# Side-chain choices in a minibinder for a DUF2283 protein

The target is a bacterial DUF2283 domain-containing protein.

Target sequence: MGLRIGRHNFSYVTYDPSSDVIYAKRDSAPSARREPTPEDHVWLFDIDDRFHGVALMEPRERLERDGAVYLTLPSGEQERVAGVEFAVRTDQTFSP

Starting binder sequence: GKKLALVFYKIKVSETESKYESVILLASELSSEEEAKQFVAMEARIAYRRMGLPLKKPEVEIISYKEFEN

In silico complex, binder last:
Amino acid sequence: MGLRIGRHNFSYVTYDPSSDVIYAKRDSAPSARREPTPEDHVWLFDIDDRFHGVALMEPRERLERDGAVYLTLPSGEQERVAGVEFAVRTDQTFSP
Amino acid sequence: GKKLALVFYKIKVSETESKYESVILLASELSSEEEAKQFVAMEARIAYRRMGLPLKKPEVEIISYKEFEN
Repeated sequence: MGLRIGRHNFSYVTYDPSSDVIYAKRDSAPSARREPTPEDHVWLFDIDDRFHGVALMEPRERLERDGAVYLTLPSGEQERVAGVEFAVRTDQTFSP
Repeated sequence: GKKLALVFYKIKVSETESKYESVILLASELSSEEEAKQFVAMEARIAYRRMGLPLKKPEVEIISYKEFEN
């Protein structure tokens, strides 16, 4: 299942429940540079310095505290991240 | 390979307790003390939550670092 944030579609989404972090990337390429966001999340950039993903810090905690997760995109626009409730579930299914 | 840095830091874990720890960062993340502190604090938040000991605002002090290539 992917995440859409503004116009960005991230198809490579994992949730680490032990640290409460969502990693969402457009592709499987490794990230070469990181940059903190105003909300204390992380922008991820690939080897070509293109924005290709995010690390959303403590999304479960933020949902419980604030009712939503917000992310400022590199363009400067802040978006509410839809679908976070589903992404923080820890179940994994082997799709037939 | 890519350039990494082994960063040694002091972290305040309570009003009365501090610890000396280390973490690996990208060498580019040490371009300023402020940036290095942000990334060390972020890595500490991740690690401490994994241990079941979450820190709300880790206060960190960079002690030293050593760059290496992986």

Nothing here has been measured: all structures and effects on binding are computed predictions.

## Step 1: Leu26 to Ile

With the starting design as the baseline, what does Leu26 to Ile do in the binder's second strand?

Prediction: The mutation is predicted to impair binding severely, so the baseline stays. Leu26 only grazes target Ala32 and Arg33, yet with isoleucine the binder has no reliable placement. Such light contacts do not explain so large an effect.

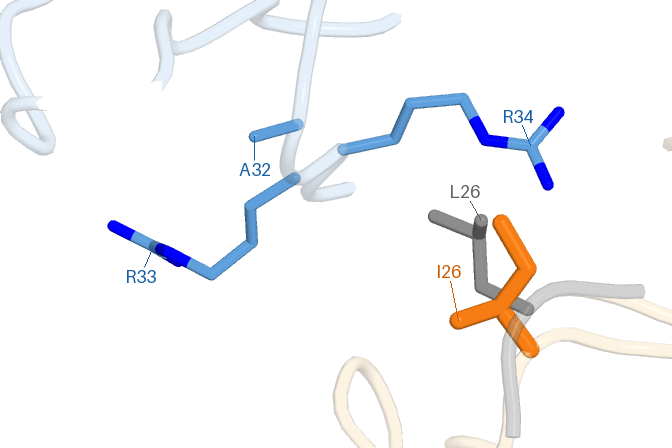
Leu26 to Ile, with the old side chain in gray, the new one in orange and target Ala32, Arg33 and Arg34 in blue. Here and below, any dashes link polar atoms that lie close in one sampled model; a bond that most other predictions lack is treated as absent in the text.

## Step 2: Phe39 to Tyr

How does the binder fare with Phe39 to Tyr in its second helix?

Prediction: Tyrosine is predicted to impair binding greatly and is not kept. Phe39 rests against target Arg34 and Pro36, whereas the variant's binding mode is uncertain. The added hydroxyl may make an already large side chain too hard to accommodate.

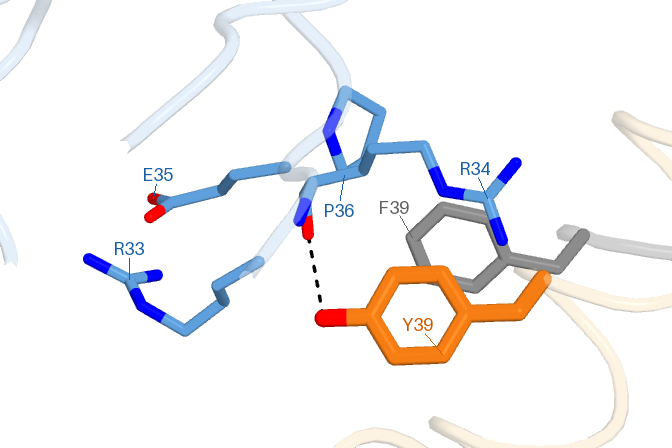
Phe39 to Tyr beside target Arg33, Arg34, Glu35 and Pro36.

## Step 3: Phe39 to Lys

What follows from Phe39 to Lys, which trades the ring for a charged chain?

Prediction: This too is predicted to impair binding sharply, and the baseline holds. No dependable complex emerges to replace the ring's packing against target Arg34 and Pro36. Repulsion between lysine and that arginine is a plausible cause.

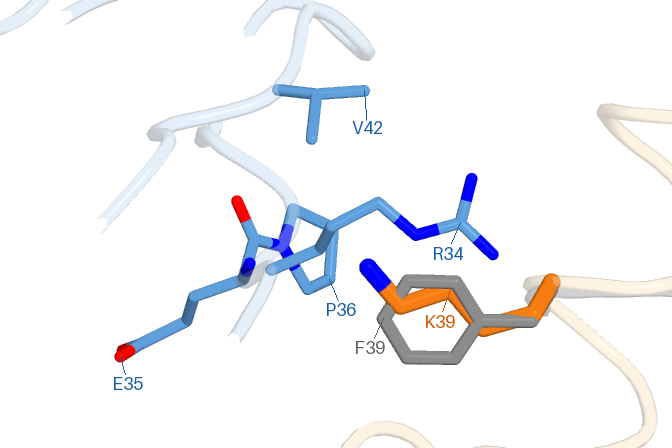
Phe39 to Lys, overlaid on the earlier pose, with target Arg34, Pro36 and Val42.

## Step 4: Glu43 to Ser

One helical turn along, what is the effect of Glu43 to Ser?

Prediction: Serine is predicted to impair binding heavily, so Glu43 remains. The glutamate forms a salt bridge with target Arg34, which a short, neutral side chain cannot reproduce. Losing that attraction may be why the variant cannot be placed with confidence.

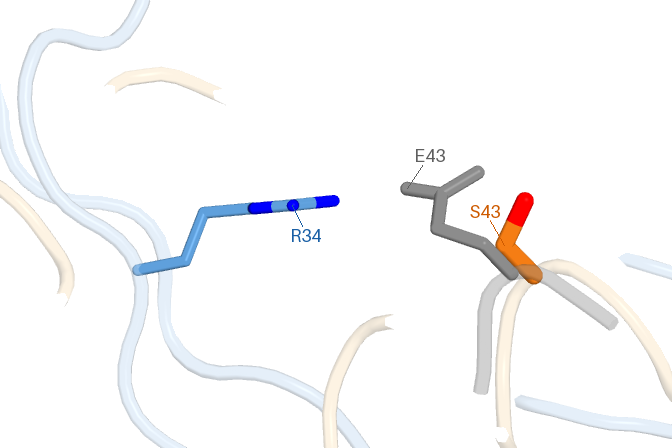
Glu43 to Ser, overlaid on the earlier pose, with target Arg34.

## Step 5: Arg45 to His

How does Arg45 to His, also in the second helix, affect the design?

Prediction: It is predicted to impair binding severely and is dropped. Arg45 pairs with target Glu58, despite the positive charge of target Arg62 nearby. Histidine, shorter and mostly neutral, probably cannot sustain this salt bridge, and the variant has no clear position on the target.

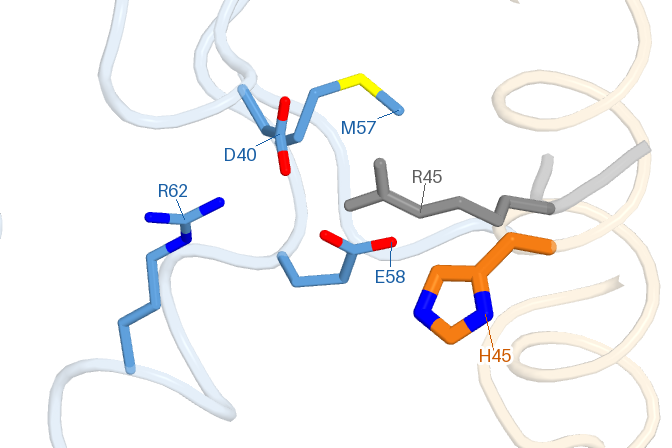
Arg45 to His, overlaid on the earlier pose, with target Asp40, Met57, Glu58 and Arg62.

## Step 6: Phe39 to Ala

What happens when Phe39 to Ala leaves a methyl group in place of the ring?

Prediction: Alanine is predicted to improve binding, and this variant becomes the baseline. Where the ring lay against target Arg34 and Pro36, Ala39 just brushes Arg34. Elsewhere, binder Gln38 now meets target Pro36, binder Met42 meets Arg34, and binder Ser28 hydrogen bonds to the backbone of target Ala32. A backbone hydrogen bond between binder Arg50 and target Ser18 is lost.

A small residue may let its neighbors settle against the target, which would also fit the results for the larger tyrosine and lysine.

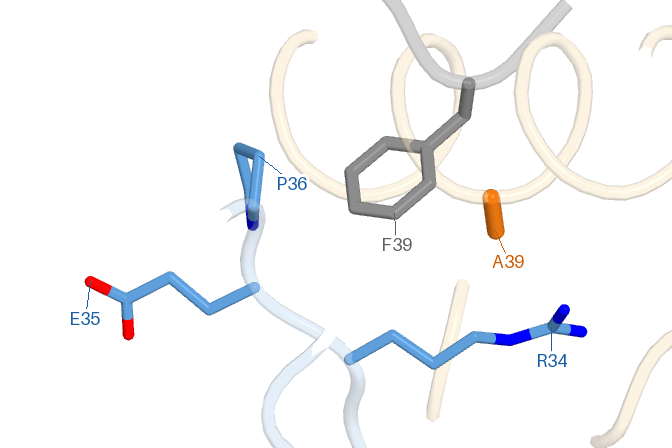
Phe39 to Ala beside target Arg34, Glu35 and Pro36.

## Step 7: Ile46 to Ala

With Ala39 carried forward, what does Ile46 to Ala do farther along the helix?

Prediction: Here alanine is predicted to impair binding greatly, and Ile46 stays. Isoleucine sits against target Met57, and without it the modelled complex is unreliable. A methyl group likely leaves too much of this nonpolar site unfilled.

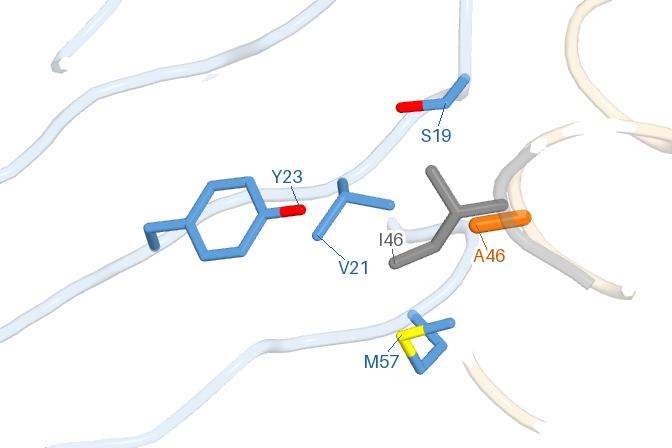
Ile46 to Ala, overlaid on the earlier pose, with target Ser19, Val21, Tyr23 and Met57.

## Step 8: Lys57 to Gly

What comes of Lys57 to Gly in a binder loop?

Prediction: Glycine is predicted to impair binding strongly, leaving the baseline unchanged. Lys57 makes only glancing contact with target Asp40, but the variant finds no convincing fit. Lost charge attraction or a floppier loop could contribute, though the contact alone does not account for the result.

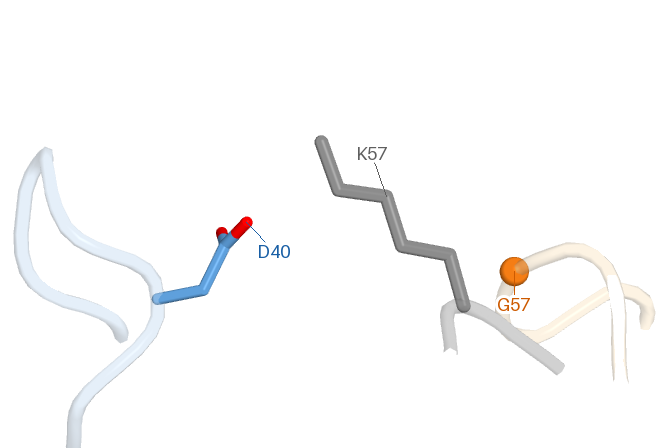
Lys57 to Gly, overlaid on the earlier pose, with target Asp40.

## Step 9: Arg45 to Lys

How does Arg45 to Lys, which keeps the positive charge, compare with the baseline?

Prediction: The swap is predicted to impair binding severely and is set aside. In this baseline, Arg45 hydrogen bonds to the backbone of target Asp40, lies against target Met57 and pairs with target Glu58. Lysine gives no trustworthy arrangement, suggesting that arginine's reach and flat, hydrogen-bonding guanidinium group matter beyond charge.

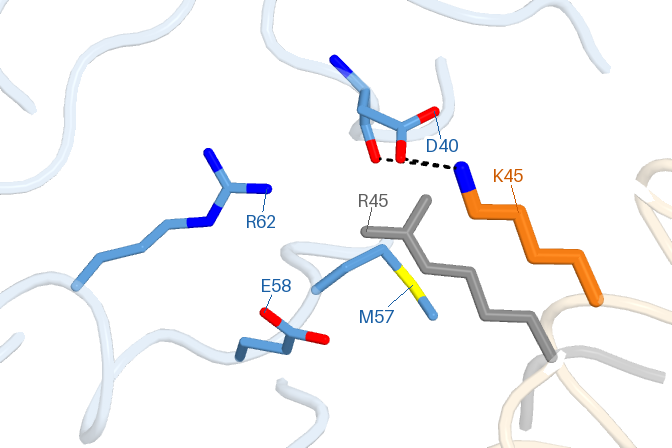
Arg45 to Lys among target Asp40, Met57, Glu58 and Arg62.

## Step 10: Arg45 to Val

And what of Arg45 to Val, a nonpolar option at the same site?

Prediction: Valine is also predicted to impair binding greatly, so arginine is retained. The binder's placement becomes uncertain, probably because valine's short side chain can neither hydrogen bond to target Asp40 nor form a salt bridge with target Glu58.

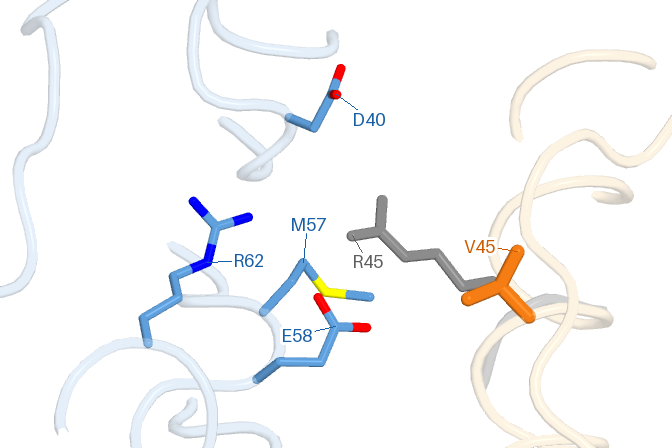
Arg45 to Val, overlaid on the earlier pose, with target Asp40, Met57, Glu58 and Arg62.

## Step 11: Ile46 to Glu

What results when Ile46 to Glu adds an acid to the second helix?

Prediction: The mutation is predicted to impair binding heavily and is discarded. Isoleucine's contact with target Met57 gives way to a poorly defined complex. Burying a carboxylate beside methionine would likely be costly, since the charge must shed water.

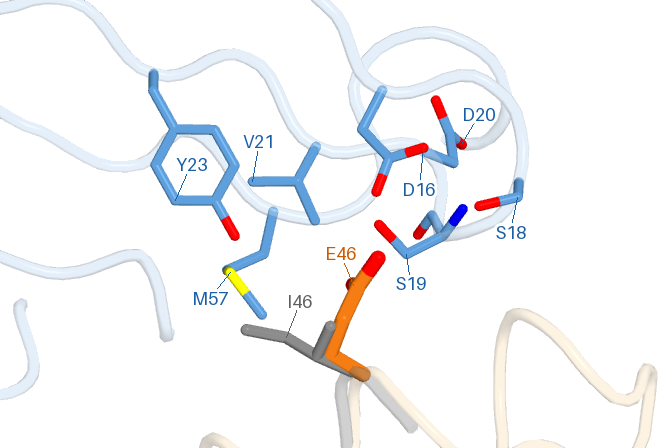
Ile46 to Glu, overlaid on the earlier pose, with target residues including Asp16, Ser19, Asp20 and Met57.

## Step 12: Glu43 to Trp

How does the design respond to a large aromatic group, with Glu43 to Trp?

Prediction: Tryptophan is predicted to impair binding sharply, and the baseline stands. Glu43 now lies along target Arg34 as well as pairing with its charge. Although aromatic rings can stack on arginine, no credible bound structure appears here, which again points to the salt bridge.

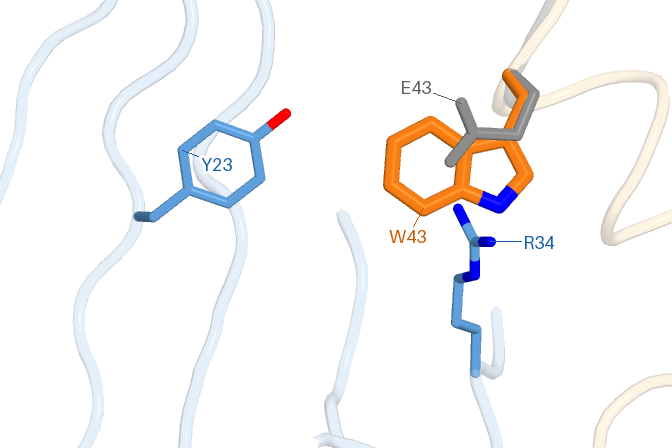
Glu43 to Trp, overlaid on the earlier pose, with target Tyr23 and Arg34.

## Step 13: Lys56 to Asp

What does the charge reversal Lys56 to Asp do in the binder's loop?

Prediction: Reversing the charge is predicted to impair binding severely, so Lys56 stays. The lysine is close to the similarly charged target Arg65, and an acid might seem a better partner. Yet the variant has no secure position on the target, a result the contacts leave unexplained.

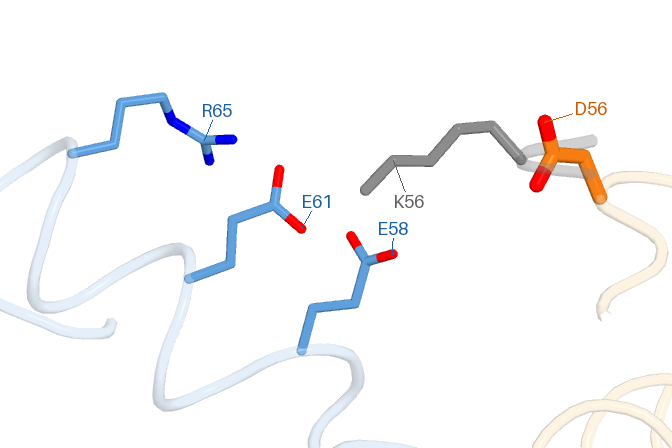
Lys56 to Asp near target Glu58, Glu61 and Arg65.

## Step 14: Ile46 to Leu

What is the outcome of Ile46 to Leu, an exchange of isomers?

Prediction: Even leucine is predicted to impair binding greatly, and it is not adopted. Isoleucine fits against target Met57, while leucine leaves the binding mode in doubt. Together with the alanine and glutamate results, this suggests that shape matters here as well as nonpolar character.

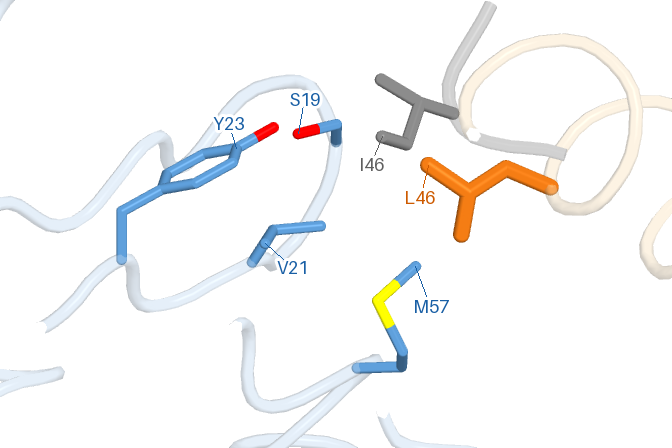
Ile46 to Leu beside target Ser19, Val21, Tyr23 and Met57.

## Step 15: Glu35 to Asn

Early in the binder's second helix, how does Glu35 to Asn turn out?

Prediction: Asparagine is predicted to improve binding greatly and joins Ala39 in the baseline. Glutamate only skims target Arg33, whereas Asn35 nestles against it. Binder Leu26, Ala39 and Met42 gain packing with target Pro30, Arg34 and Met57, respectively. In exchange, binder Ser28 loses its hydrogen bond to target Ala32, Met42 its packing with target Pro36, and Ile46 its packing with target Met57.

The shorter, neutral side chain may allow a better overall fit, although charge alone would favor glutamate beside arginine.

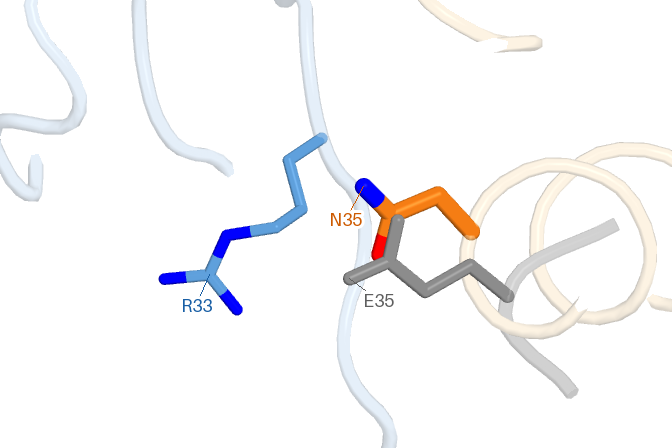
Binder Glu35 to Asn beside target Arg33.

## Step 16: Glu43 to Phe

On this baseline, what does Glu43 to Phe do?

Prediction: Phenylalanine is predicted to impair binding strongly, so glutamate is kept. The salt bridge and packing with target Arg34 vanish, and the ring finds no lasting partner. Binder Ala39 also loses its packing with Arg34, as does binder Met42 with target Met57, so Glu43 may help hold the helix in place.

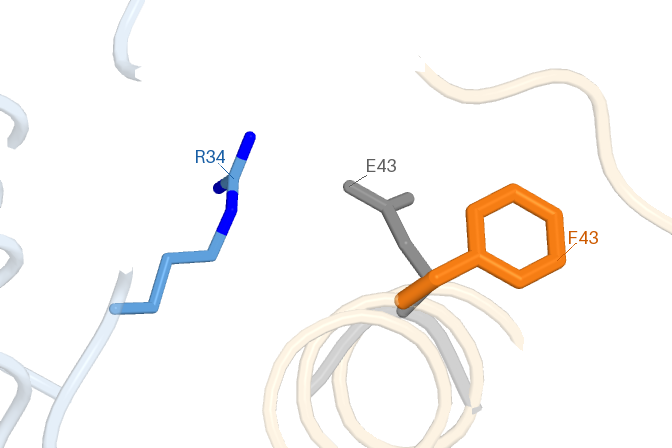
Glu43 to Phe with target Arg34.

## Step 17: Ser28 to Ile

In the binder's first helix, what follows from Ser28 to Ile?

Prediction: The mutation is predicted to improve binding and is carried into the baseline. Ser28, no longer hydrogen bonded to the target, has only faint contact with target Ala32 and Ile47. Isoleucine presses against Ala32, and its larger nonpolar surface probably suits that residue's methyl group.

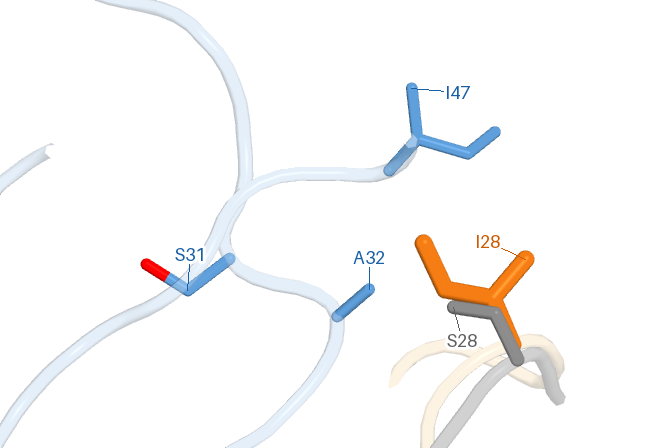
Ser28 to Ile near target Ser31, Ala32 and Ile47.

## The resulting design

The best design overall comes from step 17 and combines Phe39 to Ala, Glu35 to Asn and Ser28 to Ile. Together they are predicted to improve binding greatly over the start, with a confidently modelled interface.

Final binder sequence: GKKLALVFYKIKVSETESKYESVILLAIELSSEENAKQAVAMEARIAYRRMGLPLKKPEVEIISYKEFEN

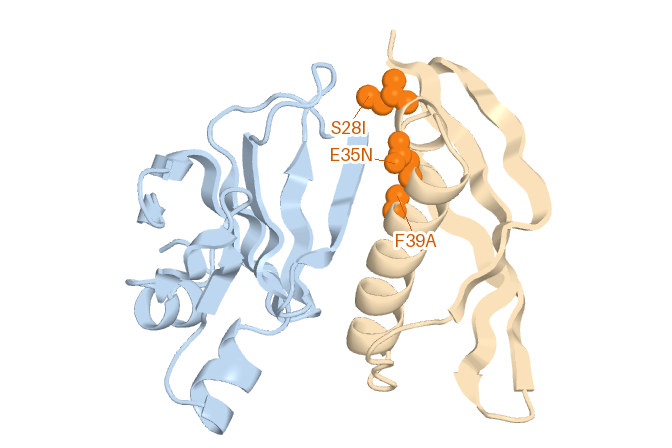
The whole final complex, with the target in pale blue, the binder in pale orange and the side chains that differ from the start as orange spheres.

## What this target wants from a binder

The predictions favor an interface carried mainly by the binder's second helix. It needs glutamate at 43 to pair with target Arg34, and arginine at 45 to engage target Asp40, Met57 and Glu58. Isoleucine is preferred at 46, where it ends up against target Ser19. Nearby, the favored choices are a small alanine at 39 beside target Arg34, a neutral asparagine at 35 against target Arg33, and a nonpolar isoleucine at 28 against target Ala32.

Other modelled contacts come from positions never varied. Binder Met42 lies against target Arg34, Val42 and Met57, while binder Glu29, Arg49 and Arg50 form salt bridges with target Arg34, Glu61 and Asp16, respectively.

The predictions argue against large side chains at 39, removing the acid at 43, and replacing Arg45 or Ile46, even with close relatives. They also favor keeping binder Leu26, which finishes against target Pro30, and the loop's Lys56 and Lys57, the latter finally forming a salt bridge with target Asp40.